Side-chain substitutions in a minibinder against the nitrate reductase delta subunit

The target, the nitrate reductase delta subunit from Bacillaceae, has this sequence: MKVETMMEERYGKLAIANIMTSIWLGDWGTYEEFMNNVPAGLREELAFHSSYERDEVQLWYDNHFFIPGDHFVSPYFSSYVTNNEDEEARRHDLLCLIGLYEKTAFYFPLEQDRLPDHFGSMIAFLSSILQGEIEAEQKGDSDHLKQLEDIEAEMLNKYIKPVLKPMLEYADAKIKHQFFREFLRFYAEVMNEEWMEAA

The starting design is an 88-residue minibinder: MILYYYKYYDEEDGETIWRPVKEEDADEFLELAREDPRNSLYRYEPRRPPSDDGILIVLYDLVTGRYYAIIRINGRWEVREITEEEAR

Here is the predicted structure of the unmutated complex.
Amino acid sequence: MKVETMMEERYGKLAIANIMTSIWLGDWGTYEEFMNNVPAGLREELAFHSSYERDEVQLWYDNHFFIPGDHFVSPYFSSYVTNNEDEEARRHDLLCLIGLYEKTAFYFPLEQDRLPDHFGSMIAFLSSILQGEIEAEQKGDSDHLKQLEDIEAEMLNKYIKPVLKPMLEYADAKIKHQFFREFLRFYAEVMNEEWMEAA
Amino acid sequence: MILYYYKYYDEEDGETIWRPVKEEDADEFLELAREDPRNSLYRYEPRRPPSDDGILIVLYDLVTGRYYAIIRINGRWEVREITEEEAR
């Protein structure tokens, strides 16, 4: 019962992480595949989907997260950190993040014109970790499972949660399309309040 | 990957919008872009990989023949006209 409930939770997190990754990376083909395959009840809980129309969402994705124009909100961790040492502190944070990726052989996509601290890369990393947790539990490898759970918590607490508030405050005046307004609300709620509940 | 963007000034909202354009429609939007100096058609020029010059995105303005770089340095975003050699 408890093990099966934890596995159900991991599969649920994985599904949500994969959906959020497709949105952060602007991969609407993959987004549509995920949404067509989720149960209708879960789809209704993903309120941003009610505003989804591919052509409009593609247009506003580019204006909100790809082209730094009037409506741009940076999708990068390093855009929202505060520091006393601008260049050195940012370099250190980026190197630490890459170190986490390397611990699990996660290869961030250099060929997509994105840096490793892109929110889509970080959530894709969480998907990779959750897949590893599922595999480790199926093999009975408790030490590896614990290692991956610790990496998941570190990613959440050091890299994802600390920039949610400054990103949302910046985004308030910039985001125009309802799909992305609802997505950012969902993203912040999931990552800040729901992801690491007591098991 | 979207390769073309029609940049236009939206009179109703007073804002600049970047519309993805299919390759088959590029000639039509180029003609449209030339009708208003606030508008243009850009071709996205992918770069492999990010370099220490900070350039992430290169856009070629099909109306003027000029290259623009979108540069991210120290978490900040800048737009700068660049030469064709720098764009490569």
């Amino acid at each position: 019962m408890k093990v099966e409930t934890m596995m159900e939770e991991r599969y649920g997190k994985l599904a949500i992480a994969n959906i959020m990754t497709s949105i952060w990376l602007g991969d609407w083909g993959t987004y549509e595949e995920f949404m067509n395959n989720v149960p209708a009840g879960l789809r209704e809980e993903l309120a941003f989907h009610s505003s989804y129309e591919r052509d409009e969402v593609q247009l506003w994705y580019d204006n909100h997260f790809f082209i730094p124009g009037d409506h741009f909100v940076s999708p990068y961790f390093s855009s929202y950190v505060t520091n006393n040492e601008d260049e050195e502190a940012r370099r250190h944070d980026l190197l630490c993040l890459i170190g986490l990726y390397e611990k699990t052989a996660f290869y961030f996509p250099l060929e997509q014109d994105r840096l490793p601290d892109h929110f889509g890369s970080m959530i894709a990393f969480l998907s990779s970790i959750l897949q590893g947790e599922i595999e480790a539990e199926q093999k009975g490898d408790s030490d590896h499972l614990k290692q991956l759970e610790d990496i998941e918590a570190e990613m959440l607490n050091k890299y994802i949660k600390p920039v949610l508030k400054p990103m949302l405050e910046y985004a308030d005046a910039k985001i125009k399309h309802q799909f992305f307004r609802e997505f950012l609300r969902f993203y912040a709620e999931v990552m800040n309040e729901e992801w690491m509940e007591a098991a | 990957m979207i390769l073309y963007y029609y940049k236009y000034y939206d009179e109703e909202d007073g804002e600049t919008i970047w519309r993805p354009v299919k390759e088959e429609d590029a000639d039509e939007f180029l003609e449209l872009a030339r009708e208003d100096p606030r508008n243009s058609l850009y071709r996205y020029e992918p770069r492999r990989p990010p370099s220490d010059d900070g350039i992430l995105i290169v856009l070629y303005d099909l109306v003027t023949g000029r290259y623009y770089a979108i540069i991210r340095i120290n978490g900040r975003w800048e737009v700068r006209e660049i030469t064709e050699e720098e764009a490569r």

The site spans target helices and loops, where hydrophobic residues such as Leu59, Trp60, Phe66 and Pro68 lie among the acidic Asp62, Asp113 and Asp117. The binder meets it mainly with its strands. No binder here has been made or tested; structures and binding effects alike are predictions. Each trial modifies the best design so far, the incumbent, and its substitutions carry forward only if they improve on it.

With glutamine in place of Ile57, on strand 4, the binder is predicted to outperform the starting design and becomes the incumbent. The side chain trades contact with target Phe66 for Asp113, whose carboxylate plausibly suits a polar amide neighbour.

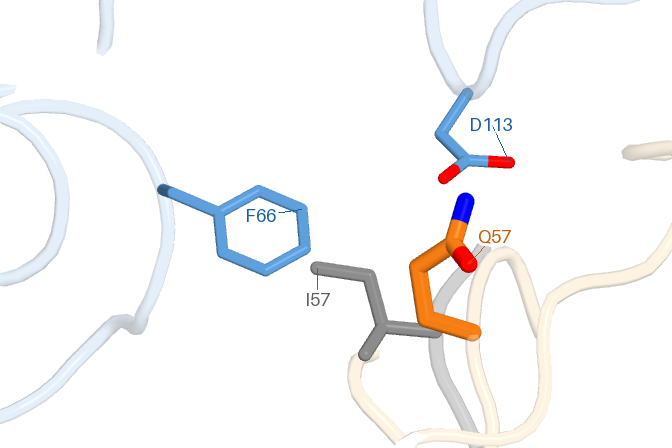
Glutamine in place of Ile57 near target Phe66 and Asp113, with the old side chain gray, the new orange and target residues blue. Here and below, any dashes link polar atoms that lie close in one sampled model; some don't hold up in repeat predictions, and the text doesn't count them.

With tryptophan in place of Glu78, on strand 6, computed affinity declines sharply. The glutamate only grazes target Pro68, and the variant cannot be placed reliably on the target, so the contacts leave the loss unexplained.

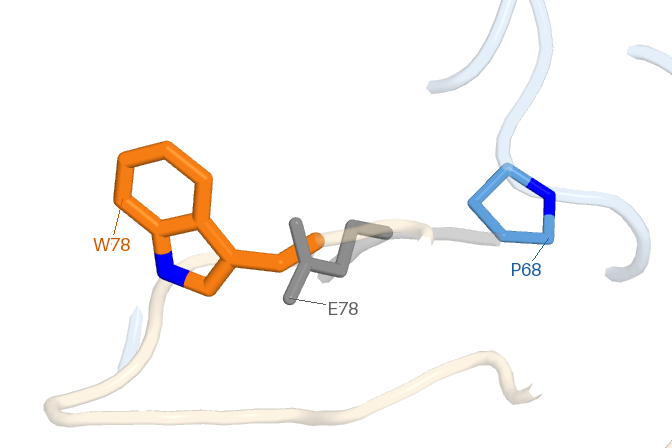
Tryptophan in place of Glu78, near target Pro68.

Introducing arginine in place of Pro20, on strand 2, is predicted to raise binding greatly, and the substitution is kept. Proline rests against target Leu59, whereas arginine forms a salt bridge with Asp62. Pairing a long, positive side chain with this helix's acid probably supplies the gain.

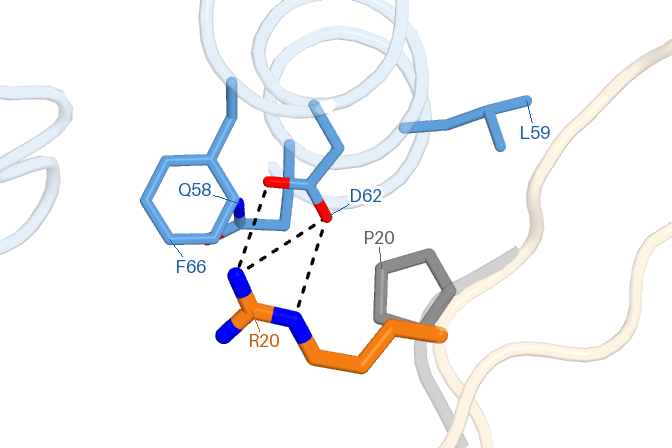
Arginine in place of Pro20, near target Leu59 and Asp62.

Asparagine in place of Pro49, with leucine in place of Gln57, is expected to render the binder less potent than the incumbent. The loop proline's packing against target Leu115 disappears, while leucine settles on Phe66, which glutamine only brushes in the incumbent. Either substitution could be responsible.

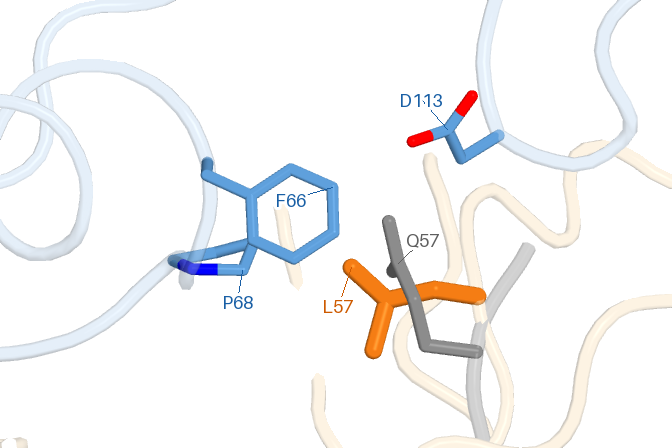
Leucine in place of Gln57, near target Phe66, Pro68 and Asp113.

With asparagine in place of Ile17 and threonine in place of Arg20, the modelled binder falls far below the incumbent. No dependable bound structure emerges. The original strand 2 residues pack against target Trp60 and pair with Asp62, roles that short, neutral, polar side chains seem ill suited to fill.

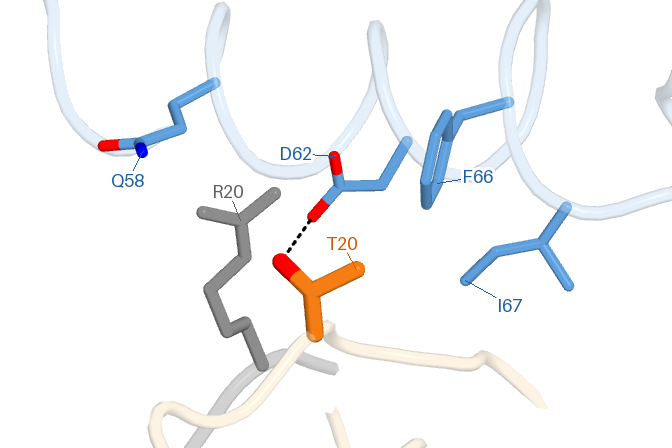
Threonine in place of Arg20, near target Gln58 and Asp62.

For lysine in place of Tyr5 and histidine in place of Thr16, affinity declines in silico. Position 16 keeps its backbone hydrogen bond to target Asp70. On strand 1, lysine still touches target Ile67 but loses tyrosine's hydrogen bond to Asp62 and its packing on Asp62 and Phe66, making it the likelier cause.

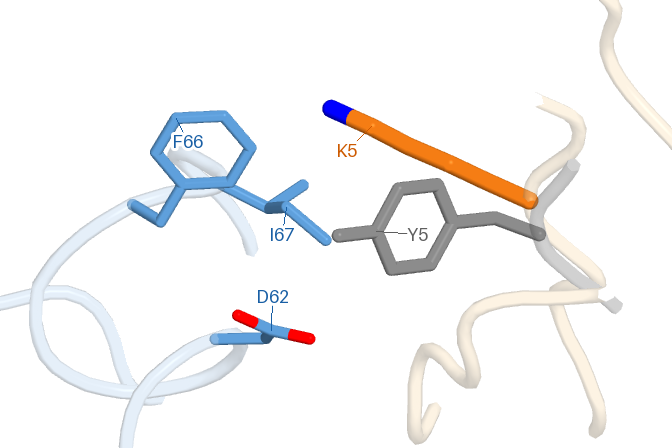
Lysine in place of Tyr5, near target Asp62, Phe66 and Ile67.

Introducing tyrosine in place of Gln57 and arginine in place of Asn74 is predicted to lower binding. Tyrosine hydrogen-bonds to the backbone of target Phe66, and the loop arginine exchanges a hydrogen bond to Arg90 for a salt bridge with Glu87. Contacts lost by binder Tyr44, Pro46 and Pro49 may outweigh these additions.

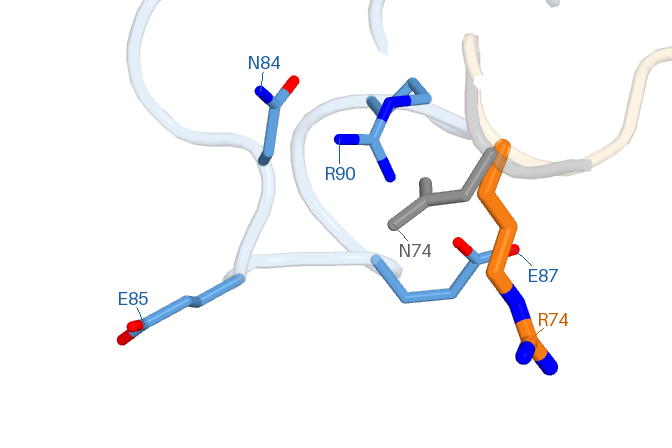
Arginine in place of Asn74, near target Glu87 and Arg90.

Tryptophan in place of Leu3, on strand 1, is expected to leave the binder about as potent as the incumbent. Leucine lies against target Phe66, while the larger ring finds no consistent partner. Gains and losses elsewhere may cancel, and leucine stays.

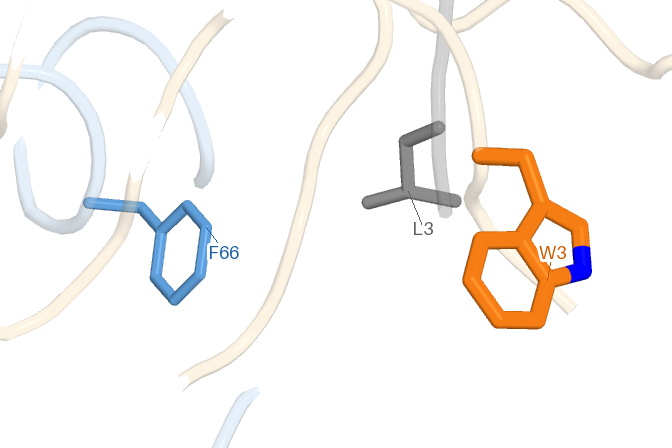
Tryptophan in place of Leu3, near target Phe66.

With lysine in place of Ile70 and leucine in place of Trp77, the binder is predicted to outperform the incumbent, and both carry forward. On strand 5, lysine preserves packing on target Pro68 while adding a salt bridge with Asp113 and a hydrogen bond to the Phe66 backbone. On strand 6, leucine still covers target Phe72, Ser74 and Tyr76, without tryptophan's hydrogen bonds to Ser74 and Ser79. Lysine's hydrocarbon stem and charged tip appear to suit this mixed surface, although neither substitution is tried alone.

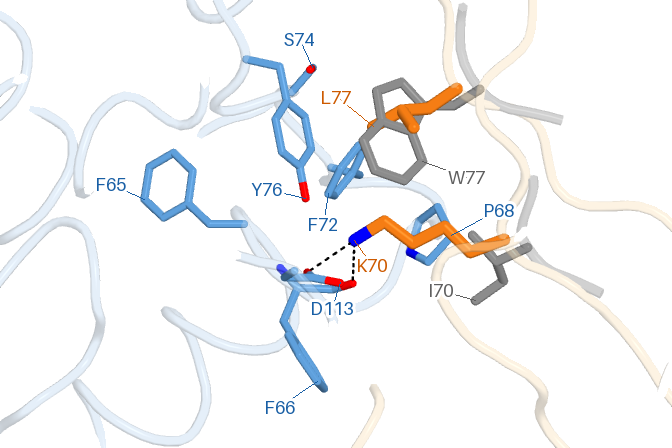
Lysine in place of Ile70 and leucine in place of Trp77, near target Pro68, Phe72, Tyr76 and Asp113.

For methionine in place of Tyr5 and leucine in place of Gln57, computed affinity is on par with the incumbent, which stands. Methionine retains packing on target Asp62, and leucine on Phe66. Tyrosine's hydrogen bond goes, as do those glutamine now makes to target Asp113 and the Phe66 backbone, suggesting that these bonds are dispensable here.

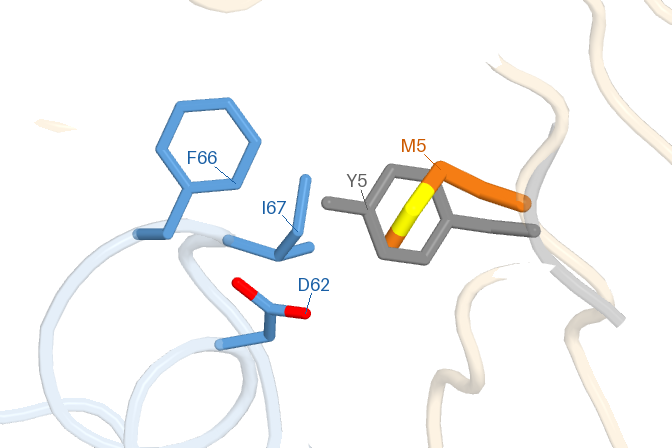
Methionine in place of Tyr5, near target Asp62, Phe66 and Ile67.

Introducing lysine in place of Ile17 and glutamate in place of Asn74 is predicted to lower binding steeply. Lysine keeps isoleucine's contact with target Trp60 but loses Leu59, and glutamate gives up asparagine's packing on Glu87. A charge on a hydrophobic patch and repulsion between acids are both plausible costs.

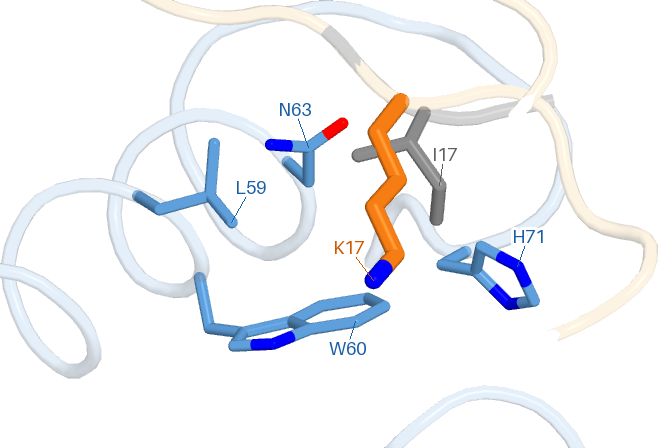
Lysine in place of Ile17, near target Leu59 and Trp60.

Valine in place of Tyr5, with phenylalanine in place of Arg72, is expected to render the binder far less potent. Valine scarcely reaches target Ile67 and loses Asp62 and Phe66. On strand 5, phenylalanine lies against target Tyr76, Arg90 and Leu115 but cannot replace arginine's salt bridge with Asp117. The binder also shifts on the target, perhaps for want of these anchors.

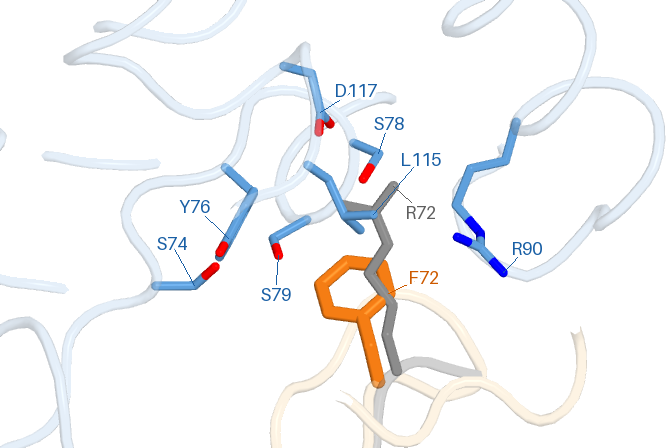
Phenylalanine in place of Arg72, near target Tyr76, Arg90, Leu115 and Asp117.

With alanine in place of Tyr5 and lysine in place of Ile17, the modelled binder underperforms the incumbent by a wide margin. Alanine falls short of target Asp62 and Phe66, and lysine again loses Leu59. Both plausibly loosen the hold on this helix, in unknown shares.

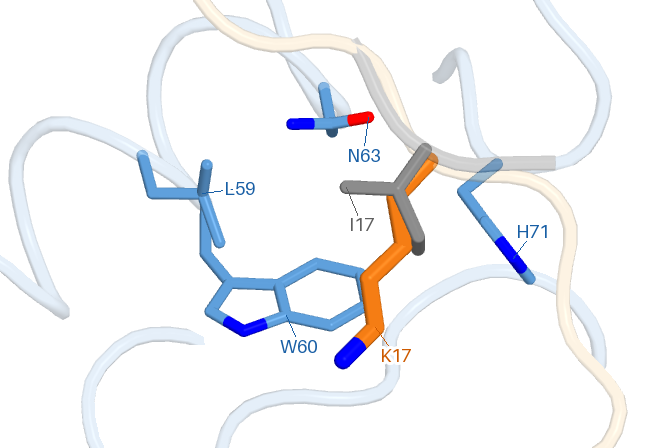
Lysine in place of Ile17, near target Leu59, Trp60, Asn63 and His71.

For tryptophan in place of Tyr5 and leucine in place of Pro50, affinity in silico is about level with the incumbent, so neither is kept. Tryptophan reproduces tyrosine's packing on target Asp62, Phe66 and Ile67 without its hydrogen bond, suggesting that coverage matters more than the hydroxyl. Loop position 50 loses target Leu115 at no evident net cost.

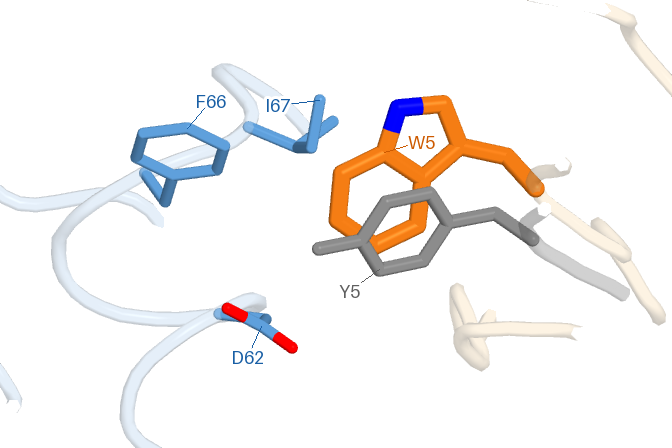
Tryptophan in place of Tyr5, near target Asp62, Phe66 and Ile67.

Introducing threonine in place of Arg20 and histidine in place of Arg76 is predicted to lower binding greatly. The salt bridge with target Asp62 vanishes, and binder Tyr5 loses its hold on the same acid. Since Arg76, on strand 6, only skims target Asn84, position 20 is the likelier source of the loss.

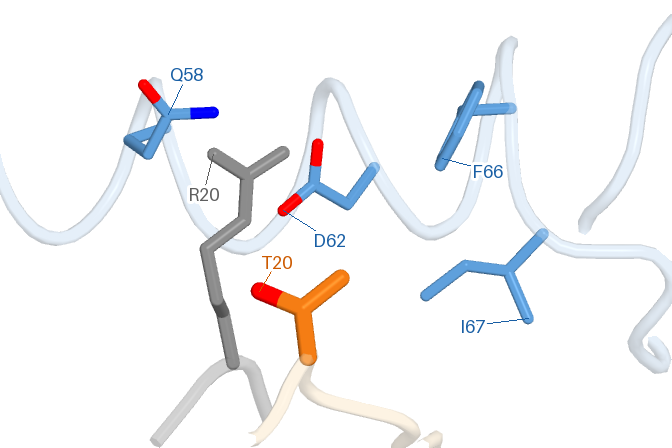
Threonine in place of Arg20, near target Asp62 and Phe66.

Tyrosine in place of Leu3, with phenylalanine in place of Tyr44, is expected to render the binder more potent, and both are adopted. Tyrosine reaches target Phe66 from a position with no lasting contact in the incumbent, while position 44, on strand 3, moves from Phe66 and Gln112 to Ile67. Together the rings may cover this hydrophobic stretch better.

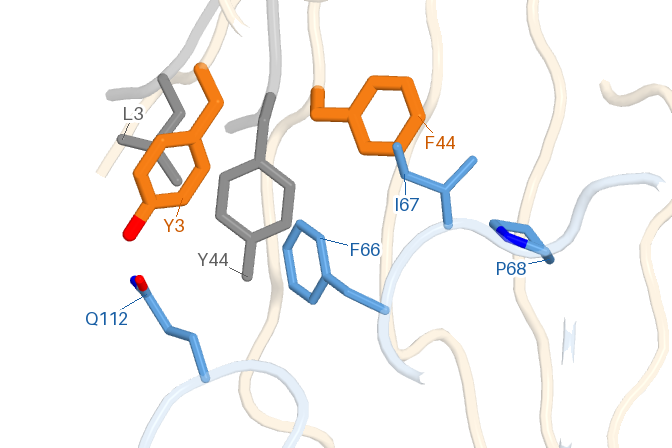
Tyrosine in place of Leu3 and phenylalanine in place of Tyr44, near target Phe66, Ile67 and Gln112.

With tyrosine in place of Gly75, the binder is predicted to underperform the incumbent. The backbone hydrogen bond to target Ser78 persists, and the ring adds packing on Glu87, Arg90, Arg91 and Leu94. These local contacts do not explain the decline; the loop may need glycine's conformational freedom.

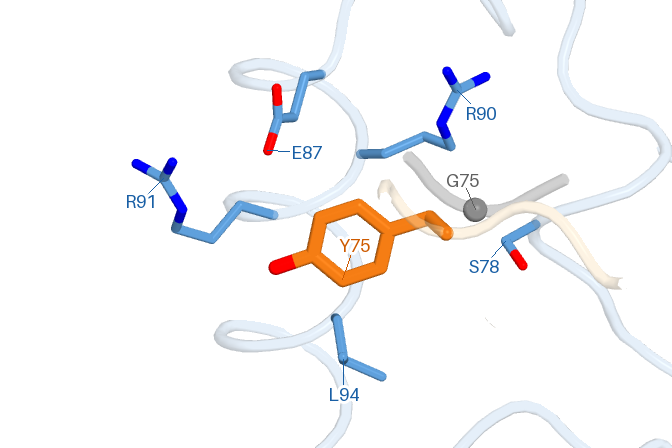
Tyrosine in place of Gly75, near target Ser78, Glu87, Arg90 and Leu94.

The best design overall carries Tyr3, Arg20, Phe44, Gln57, Lys70 and Leu77. Its interface is modelled with confidence, and it is predicted to bind far better than the start. Its sequence is: MIYYYYKYYDEEDGETIWRRVKEEDADEFLELAREDPRNSLYRFEPRRPPSDDGILQVLYDLVTGRYYAKIRINGRLEVREITEEEAR

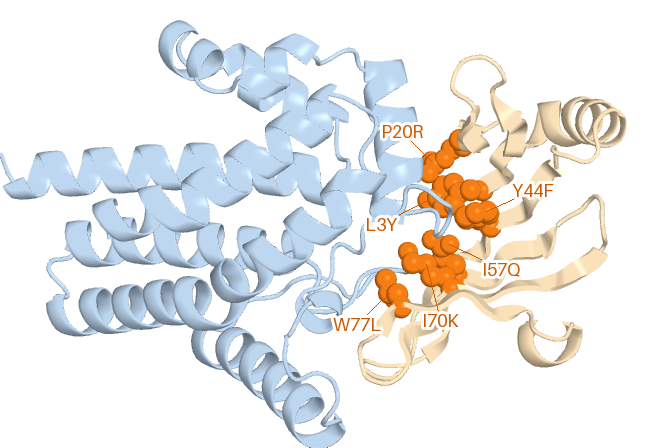
The final complex, with the target pale blue, the binder pale orange and side chains that differ from the start as orange spheres.

Against this target, the predictions favor long, positive side chains facing the aspartates: binder Arg20 at Asp62, Lys70 at Asp113 and Arg72 at Asp117. The evidence is firmest for Arg20, whose effect is seen in isolation. They also favor hydrophobic cover, with binder Ile17 on target Leu59 and Trp60, aromatic rings at positions 3 and 44 on Phe66 and Ile67, and Leu77 on Phe72 and Tyr76. Binder position 5 appears to need a large, uncharged side chain that reaches target Asp62, and glutamine is preferred to isoleucine at 57.

The predictions disfavor, on the evidence of paired substitutions, polar or charged residues at binder position 17, small residues or lysine at 5, and removal of the arginines at 20 and 72. Single substitutions also argue against tyrosine at 75 and tryptophan at 78, so added aromatic bulk is not in itself expected to strengthen binding.